Interviewer: What is the target, and where does the antibody sit?

Designer: It is a bacterial cytoplasmic protein, possibly one domain of it. The site is a largely acidic stretch of strands, with an adjoining loop and helix. These structures and binding outcomes are all predictions, with no affinity measurements behind them.

Interviewer: The target sequence is: MWIGCLEIELYLPGINSLKEKRVILKSIKSKLRAKYNVGVAEIGDNDKWQRAVLGIVGISNDRREINSQLDQILNWLDKEREFDILDYEVKFY

The starting antibody Fv is: VH: DVQLVESGGGLVQPGGSLRLSCTVSGITIRYRAFTWVRQAPGKGLEYIGYIFGGDNPYYADSVKGRFTISKDTSKNTVYLQMNSLRAEDTAVYYCARYRRYYANLSLWGQGTLVTVSS VL: DIQMTQSPSTLSASVGDRVTITCQSSQNIYDNKYLSWYQQKPGKAPKLLIYWAKTLQSGVPSRFSGSGSGTEFTLTISSLQPDDFATYYCAGAFDDNSLTFGQGTKLEIK

Computed backbone of the complex, before any changes:
């Protein structure tokens, strides 16, 4: 059994409040859960308007399947116009 | 195993140009942040600049307009292009993994020496 | 201009001593926590010791600790070992987009 954790840092240039950030993040989390079999949470920069750190976790019996899924998630996030990817890291358990 | 290996250092005349490479193995550089830090002989560390997951780099004032940081994801390599070099640019140049969430430099290369001298 | 000032610049000490190195910033460190400490031995790259002011990096001996907030931060080595003679740097963030090193503290054998 493999658990993959994606830590991803986002920049949200078009917003001016924590309320606006929360609306965007709620939408992103909902779309990720609907499209992928993953858990999603905001794990950092919760008090920043234009920053967010998301934690995304997947489970599989095949590490390559998790790698492929996390790559798909990264590519999907890169296409979203509401934010930019600043940095990320992946850990496996 | 993640490694950063700098190359391209050497002797160059004032006013010259040099490109440093940071070849990364064990992780891909796409969407990841990296930085360059230099250290003049017998001196402290000086932060040169960084490049985020996108291609929007930041530079210290001492090198702005002369140095350019870029990535080539197909070669998994981060570059530092140095132009209009001066004697005060003589240093060991390190590349490092920049973890923005932690505001730290978690992994460093071995460094490459650049000497700017007539 | 934002400055990070370390004190002392040079410190002489013996094995077994408790040593403290101070890093003072000209402005508040971002979120009062975005400060890190590095160790560098001659001819080697720096090594991360502490991040978020107080959090010990994995694989770093527990004799190292960090404290402080705002504008003043300290690195403490509780019982100095021979391997600890090196130069130490702090680095602080003052906004999302800047990182500044202190000038360094050289820790020498007495």
């Amino acid at each position: 059994m493999w658990i993959g954790c994606l830590e991803i840092e986002l920049y949200l240039p078009g917003i001016n409040s924590l309320k606006e950030k929360r609306v965007i993040l709620k939408s992103i989390k909902s779309k990720l859960r609907a499209k992928y079999n993953v858990g999603v949470a905001e794990i950092g920069d919760n008090d920043k308007w234009q920053r967010a750190v998301l934690g995304i976790v997947g489970i599989s019996n095949d590490r390559r399947e998790i790698n492929s899924q996390l790559d798909q998630i990264l590519n999907w996030l890169d296409k979203e116009r509401e934010f930019d990817i600043l940095d990320y890291e992946v850990k496996f358990y | 195993d993640v490694q950063l290996v700098e190359s391209g250092g050497g002797l160059v005349q004032p006013g010259g140009s040099l490109r440093l490479s940071c070849t990364v193995s064990g992780i891909t550089i796409r969407y990841r942040a990296f930085t360059w830090v230099r250290q003049a002989p017998g001196k402290g560390l000086e932060y040169i600049g960084y490049i985020f997951g996108g291609d929007n780099p930041y530079y210290a004032d001492s090198v702005k307009g002369r140095f350019t940081i870029s990535k080539d994801t197909s070669k998994n390599t981060v570059y530092l292009q140095m132009n209009s070099l001066r004697a005060e640019d003589t240093a060991v140049y390190y590349c490092a993994r920049y973890r923005r969430y932690y505001a730290n430099l978690s992994l460093w290369g071995q460094g490459t020496l650049v000497t700017v001298s007539s | 201009d934002i400055q990070m000032t370390q004190s002392p610049s040079t410190l002489s000490a013996s094995v077994g001593d408790r040593v403290t190195i101070t890093c003072q910033s000209s402005q508040n460190i971002y979120d009062n926590k975005y400060l890190s400490w590095y160790q560098q031995k001659p001819g080697k790259a720096p090594k991360l010791l502490i991040y978020w002011a107080k959090t010990l990096q994995s694989g770093v001996p527990s004799r190292f600790s960090g404290s402080g907030s705002g504008t003043e931060f300290t690195l403490t080595i509780s019982s100095l070992q021979p391997d600890d003679f090196a130069t130490y740097y702090c680095a602080g963030a003052f906004d999302d987009n800047s990182l500044t090193f202190g000038q360094g503290t050289k820790l020498e054998i007495k």

Numbering runs sequentially along each chain. H: and L: mark the antibody's heavy and light chains, and residues without a prefix are the target's. What happens with H:Tyr31 to Gly plus H:Arg100 to Leu?

Designer: The calculation strongly disfavors it. H:Tyr31, in the first heavy loop, lies against Leu74, Asp78, Ile85 and Tyr88 and hydrogen-bonds to Asp78. H:Arg100, in the third, forms a salt bridge with Asp45. Both side-chain interactions are forfeited, and the candidate cannot be placed reliably.

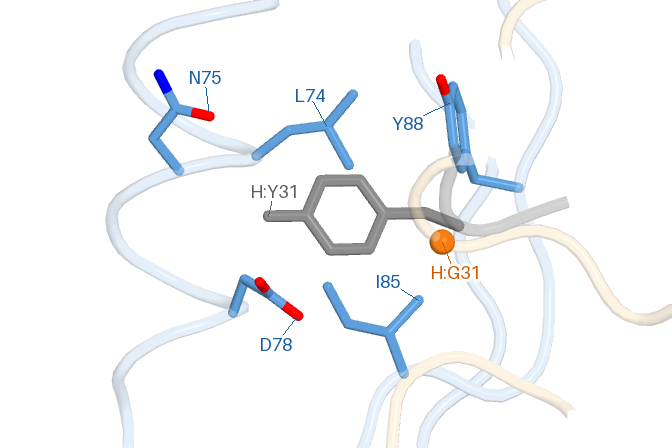
H:Tyr31 to Gly near Asp78, Ile85 and Tyr88, with the old side chain gray, the new one orange and target residues blue. Only one of the repeated predictions is pictured each time, with dashes for its possible hydrogen bonds; the text counts only contacts that most of the models share.

Interviewer: And H:Thr28 to Asp, H:Tyr31 to His and H:Arg100 to Asn?

Designer: Predicted binding is sharply reduced, with no dependable placement. H:Thr28 only grazes Tyr88. Adding an acid and removing an arginine plausibly suits this acidic surface poorly, though the smaller ring at H:31 may also matter.

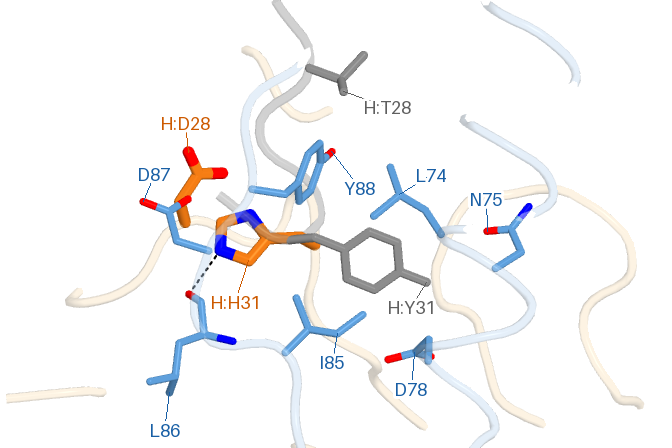
H:Tyr31 to His and H:Thr28 to Asp near Asp78, Ile85 and Tyr88.

Interviewer: What about H:Tyr101 to Arg alone?

Designer: That is predicted to be very damaging. This third-loop tyrosine rests on Glu9, Gly44 and Val53 and hydrogen-bonds to the Ile43 backbone. In this design, a flexible arginine apparently cannot stand in for the ring, and the binding mode becomes uncertain.

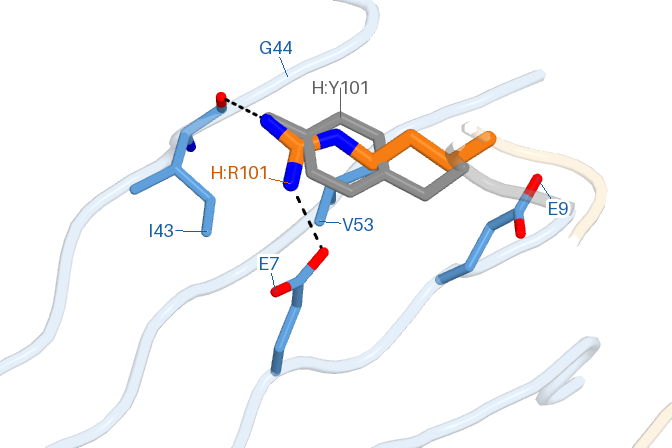
H:Tyr101 to Arg near Glu9, Ile43, Gly44 and Val53.

Interviewer: How does H:Ala103 to Arg fare?

Designer: The predicted effect is strongly negative, and no convincing complex emerges. This alanine, in the same loop, has no consistent contact with the target, so contacts do not explain the result.

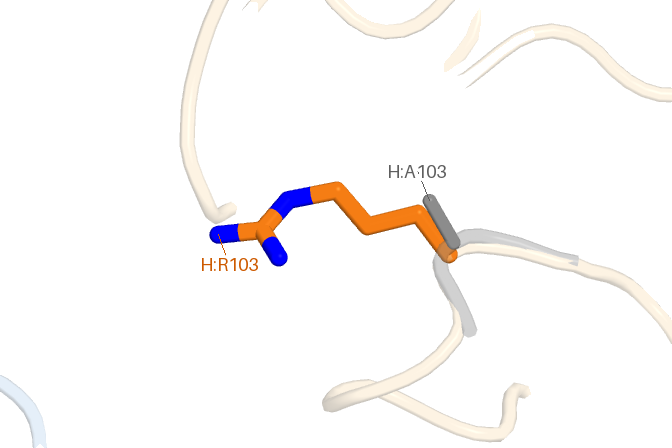
H:Ala103 to Arg, overlaid on the incumbent's pose, with no target residue close enough to draw.

Interviewer: In the light chain, L:Tyr30 to Leu with L:Asp96 to Glu?

Designer: The pair is heavily disfavored by the calculation. L:Tyr30, in the first light loop, leans on Lys48, while L:Asp96, in the third, pairs with Arg51. Glutamate keeps the charge but reaches farther. With the arrangement unresolved, either change could be responsible.

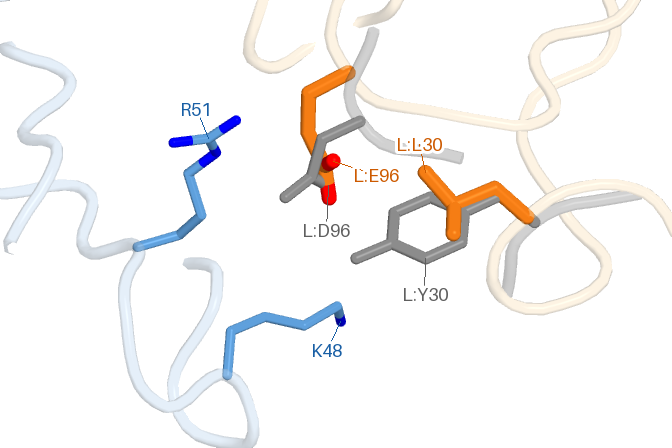
L:Asp96 to Glu and L:Tyr30 to Leu, overlaid near Arg51 and Lys48.

Interviewer: Consider H:Arg32 to Asp, H:Tyr101 to Ser and H:Tyr102 to Trp.

Designer: Predicted binding falls steeply, leaving no credible pose. In the incumbent, H:Arg32 contacts Tyr88 and pairs with Glu89, which aspartate would probably repel. Serine also removes the ring at H:101, and tryptophan lacks the hydroxyl of H:Tyr102, a residue that hydrogen-bonds to Glu7.

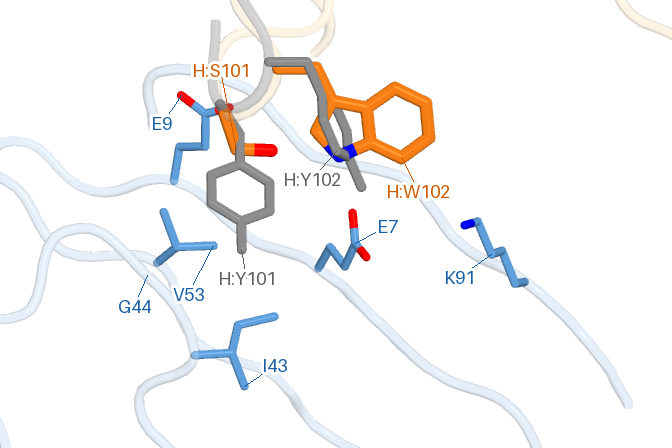
H:Tyr101 to Ser and H:Tyr102 to Trp, overlaid near Glu7, Glu9 and Val53.

Interviewer: What of H:Ala33 to Val, H:Phe52 to Tyr and H:Arg100 to Asp?

Designer: Together they are predicted to be highly damaging. H:Ala33 sits against Asp87, bonding through its backbone, and H:Phe52, in the second heavy loop, covers Leu86. The new geometry is uncertain, but valine might crowd Asp87, and aspartate would face the acids Glu9 and Asp45.

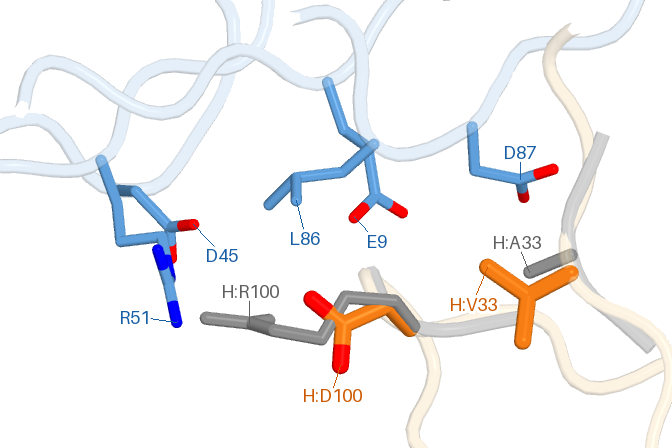
H:Arg100 to Asp and H:Ala33 to Val, overlaid near Glu9, Asp45 and Asp87.

Interviewer: And H:Tyr101 to His with L:Tyr30 to Asn?

Designer: Again the predicted effect is severely negative, without a settled position. Both replacements are smaller and more polar, so they may cover Val53 and Lys48 less well.

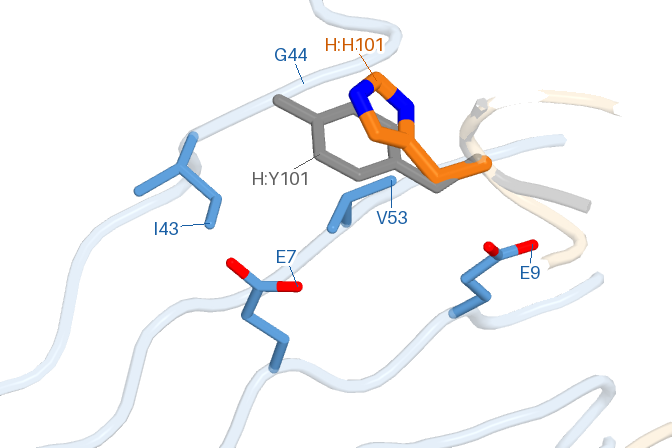
H:Tyr101 to His, overlaid near Ile43, Gly44 and Val53.

Interviewer: Suppose we take H:Arg32 to Leu and L:Asp96 to Trp.

Designer: The calculation strongly disfavors that and finds no trustworthy fit. Hydrophobic side chains cannot preserve the salt bridges to Glu89 and Arg51, a likely cost, though the two losses cannot be separated.

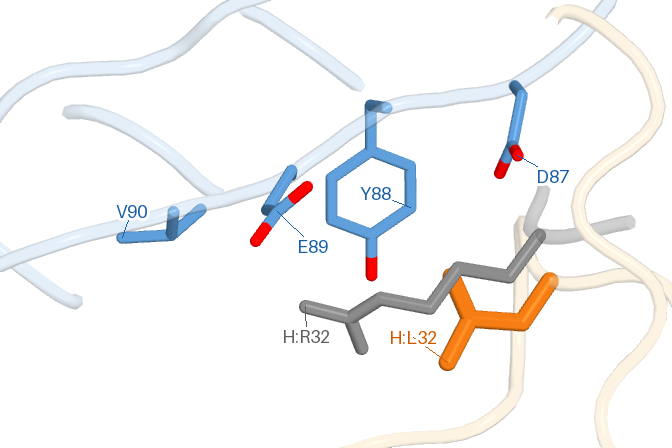
H:Arg32 to Leu near Tyr88 and Glu89.

Interviewer: How about H:Tyr31 to Arg with H:Phe52 to Glu?

Designer: Predicted binding is improved, and this candidate becomes the incumbent. H:Arg31 still lies along Ile85 and Tyr88, loses Leu74, and forms salt bridges with Asp78 and Asp84. H:Glu52 only brushes Leu86. Meanwhile H:Arg100 leaves Asp45 and gains Leu86 and Asp87, and H:Tyr101 loses Glu9. A long chain with a positive tip seems well suited to H:31, although neither change is tested alone.

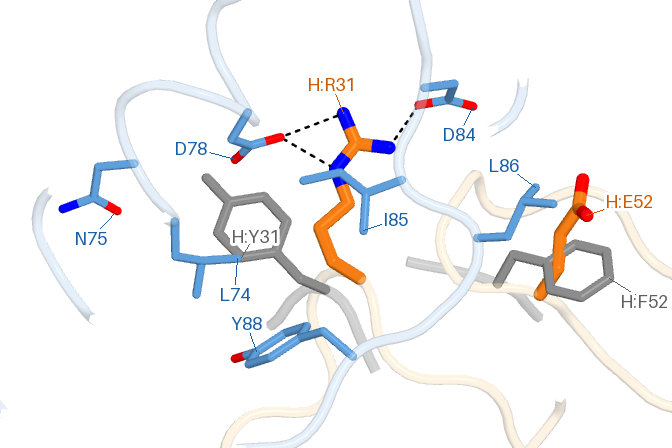
H:Tyr31 to Arg and H:Phe52 to Glu near Asp78, Asp84 and Leu86.

Interviewer: On that incumbent, H:Tyr101 to Arg with L:Tyr30 to Gln?

Designer: Predicted binding is essentially unchanged, so the incumbent stays. H:Arg101 keeps the contacts with Ile43 and Val53 and adds a salt bridge to Glu7. However, H:Arg99 loses its bridges to Glu7 and Asp87, and H:Arg32 loses Glu89, perhaps cancelling the gain. Either residue at L:30 just skims Lys48. Given its earlier result, arginine at H:101 appears to depend on its surroundings.

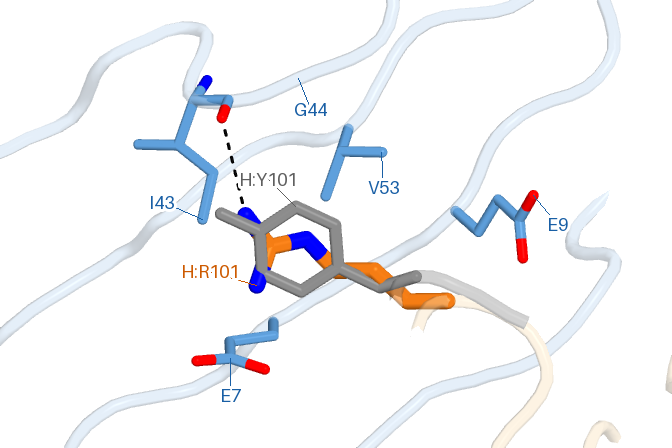
H:Tyr101 to Arg near Glu7, Ile43 and Val53.

Interviewer: And H:Tyr101 to Ala by itself?

Designer: It is predicted to be very damaging, and the pose becomes unclear. A methyl group can neither span Ile43, Gly44 and Val53 nor supply a hydrogen bond, which suggests this position needs reach.

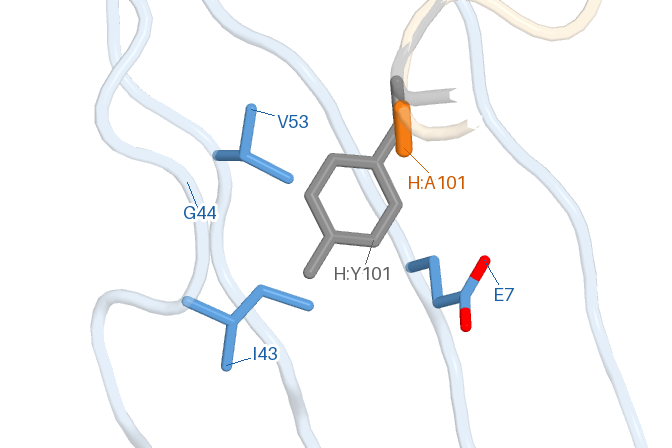
H:Tyr101 to Ala, overlaid near Ile43, Gly44 and Val53.

Interviewer: What do H:Arg30 to Lys and H:Arg31 to Glu do?

Designer: They greatly reduce predicted binding, and no reliable complex forms. Both arginines pair with Asp78. Lysine retains the charge, whereas glutamate would confront Asp78 and Asp84, making it the likelier cause.

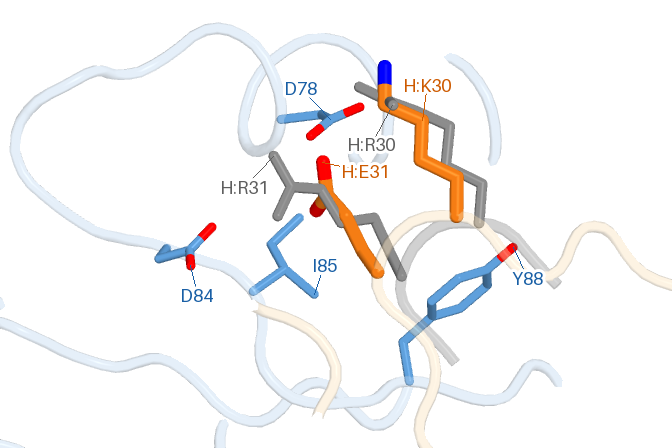
H:Arg31 to Glu and H:Arg30 to Lys, overlaid near Asp78 and Asp84.

Interviewer: And H:Arg31 to Pro with H:Tyr101 to Asp?

Designer: The predicted effect is strongly negative, with the placement in doubt. Proline gives up both salt bridges and may distort the loop. Aspartate is probably too short to cover Val53, and brings negative charge near Glu7.

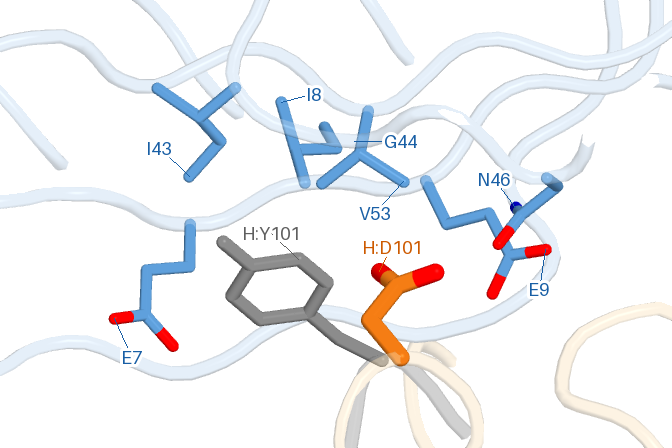
H:Tyr101 to Asp, overlaid near Glu7, Ile43 and Val53.

Interviewer: What about H:Ala33 to Ser, H:Glu52 to Leu and H:Arg100 to Leu?

Designer: This candidate is favored by the calculation and replaces the incumbent. H:Ser33 keeps its hold on Asp87 and adds a hydrogen bond to the Leu86 backbone. H:Leu100 still fits against Glu9, Leu86 and Asp87, giving up a salt bridge to Glu9 but removing a positive charge beside Arg51, which may help. H:Leu52 hardly meets Leu86. Elsewhere, H:Tyr101 regains its backbone bond to Glu9, L:Asn97 hydrogen-bonds to Arg51, and H:Arg31 loses its Asp84 bridge. No single change can claim the credit.

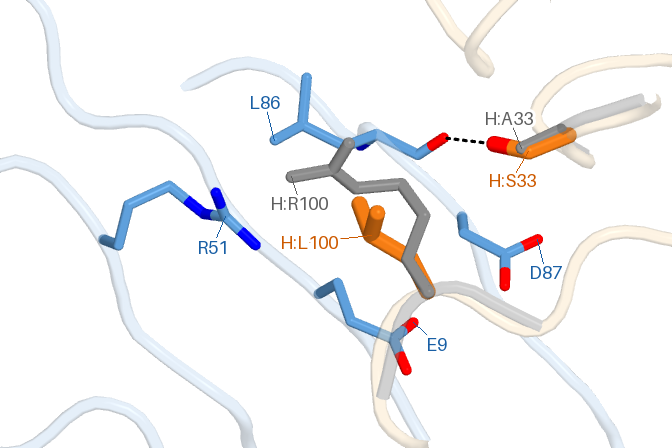
H:Arg100 to Leu and H:Ala33 to Ser near Glu9, Arg51, Leu86 and Asp87.

Interviewer: From there, L:Asn97 to Asp?

Designer: That is predicted to be advantageous, and it is carried forward. In the third light loop, the hydrogen bond to Arg51 becomes a salt bridge, so the likely benefit is a complementary charge in nearly the same shape. H:Arg31 also recovers Asp84, and H:Ser33 switches a hydrogen bond from Leu86 to Asp87.

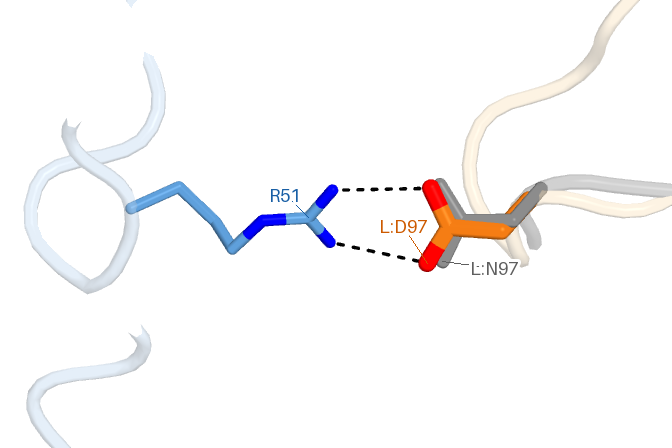
L:Asn97 to Asp beside Arg51.

Interviewer: And H:Gly53 to Ser with L:Tyr30 to Asp?

Designer: Predicted binding is much reduced, with no clear pose, so the incumbent remains. H:Gly53 bonds backbone to backbone with Leu86, a close approach that a side chain might disturb. Aspartate could attract Lys48 but removes the ring resting on it. Either change may be responsible.

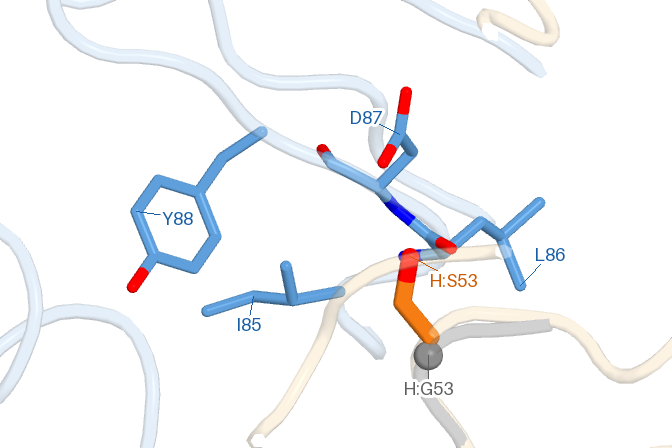
H:Gly53 to Ser, overlaid near Leu86 and Asp87.

Interviewer: Which design comes out best overall?

Designer: The one carrying H:Arg31, H:Ser33, H:Leu52, H:Leu100 and L:Asp97. Its predicted binding is greatly improved over the start, and its interface is modelled with confidence. Its sequence is: VH: DVQLVESGGGLVQPGGSLRLSCTVSGITIRRRSFTWVRQAPGKGLEYIGYILGGDNPYYADSVKGRFTISKDTSKNTVYLQMNSLRAEDTAVYYCARYRLYYANLSLWGQGTLVTVSS VL: DIQMTQSPSTLSASVGDRVTITCQSSQNIYDNKYLSWYQQKPGKAPKLLIYWAKTLQSGVPSRFSGSGSGTEFTLTISSLQPDDFATYYCAGAFDDDSLTFGQGTKLEIK

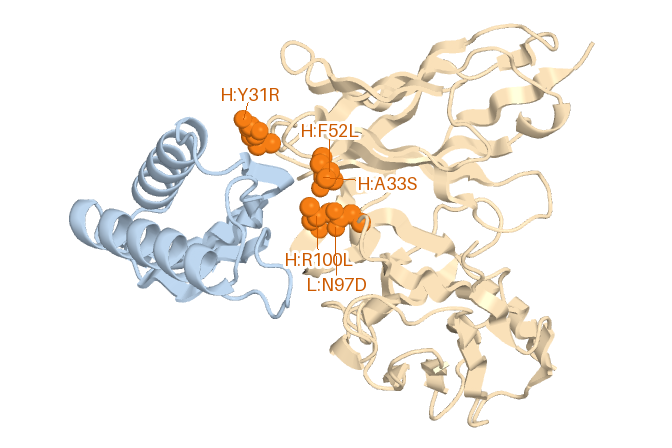
The final complex, with the target pale blue, the antibody pale orange and side chains that differ from the start as orange spheres.

Interviewer: So what does this target want from a binder?

Designer: The predictions favor positive charges facing its acids: H:Arg30 and H:Arg31 at Asp78, the latter also reaching Asp84, and H:Arg32, H:Arg97 and H:Arg99 across Glu89, Asp87 and Glu7. Its basic Arg51 suits an aspartate at L:97, with an uncharged leucine nearby at H:100.

They also favor small residues at H:33 and H:53, where the backbones approach closely, and a large hydrogen-bonding side chain at H:101 over Ile43 and Val53, most dependably tyrosine. H:Tyr102 bonds to Glu7 and Lys91, and L:Tyr30 rests on Lys48.

The calculations argue against shortening H:101 or placing arginine at H:103 and, less certainly because those changes come in groups, against acids at H:31, H:32 or H:100.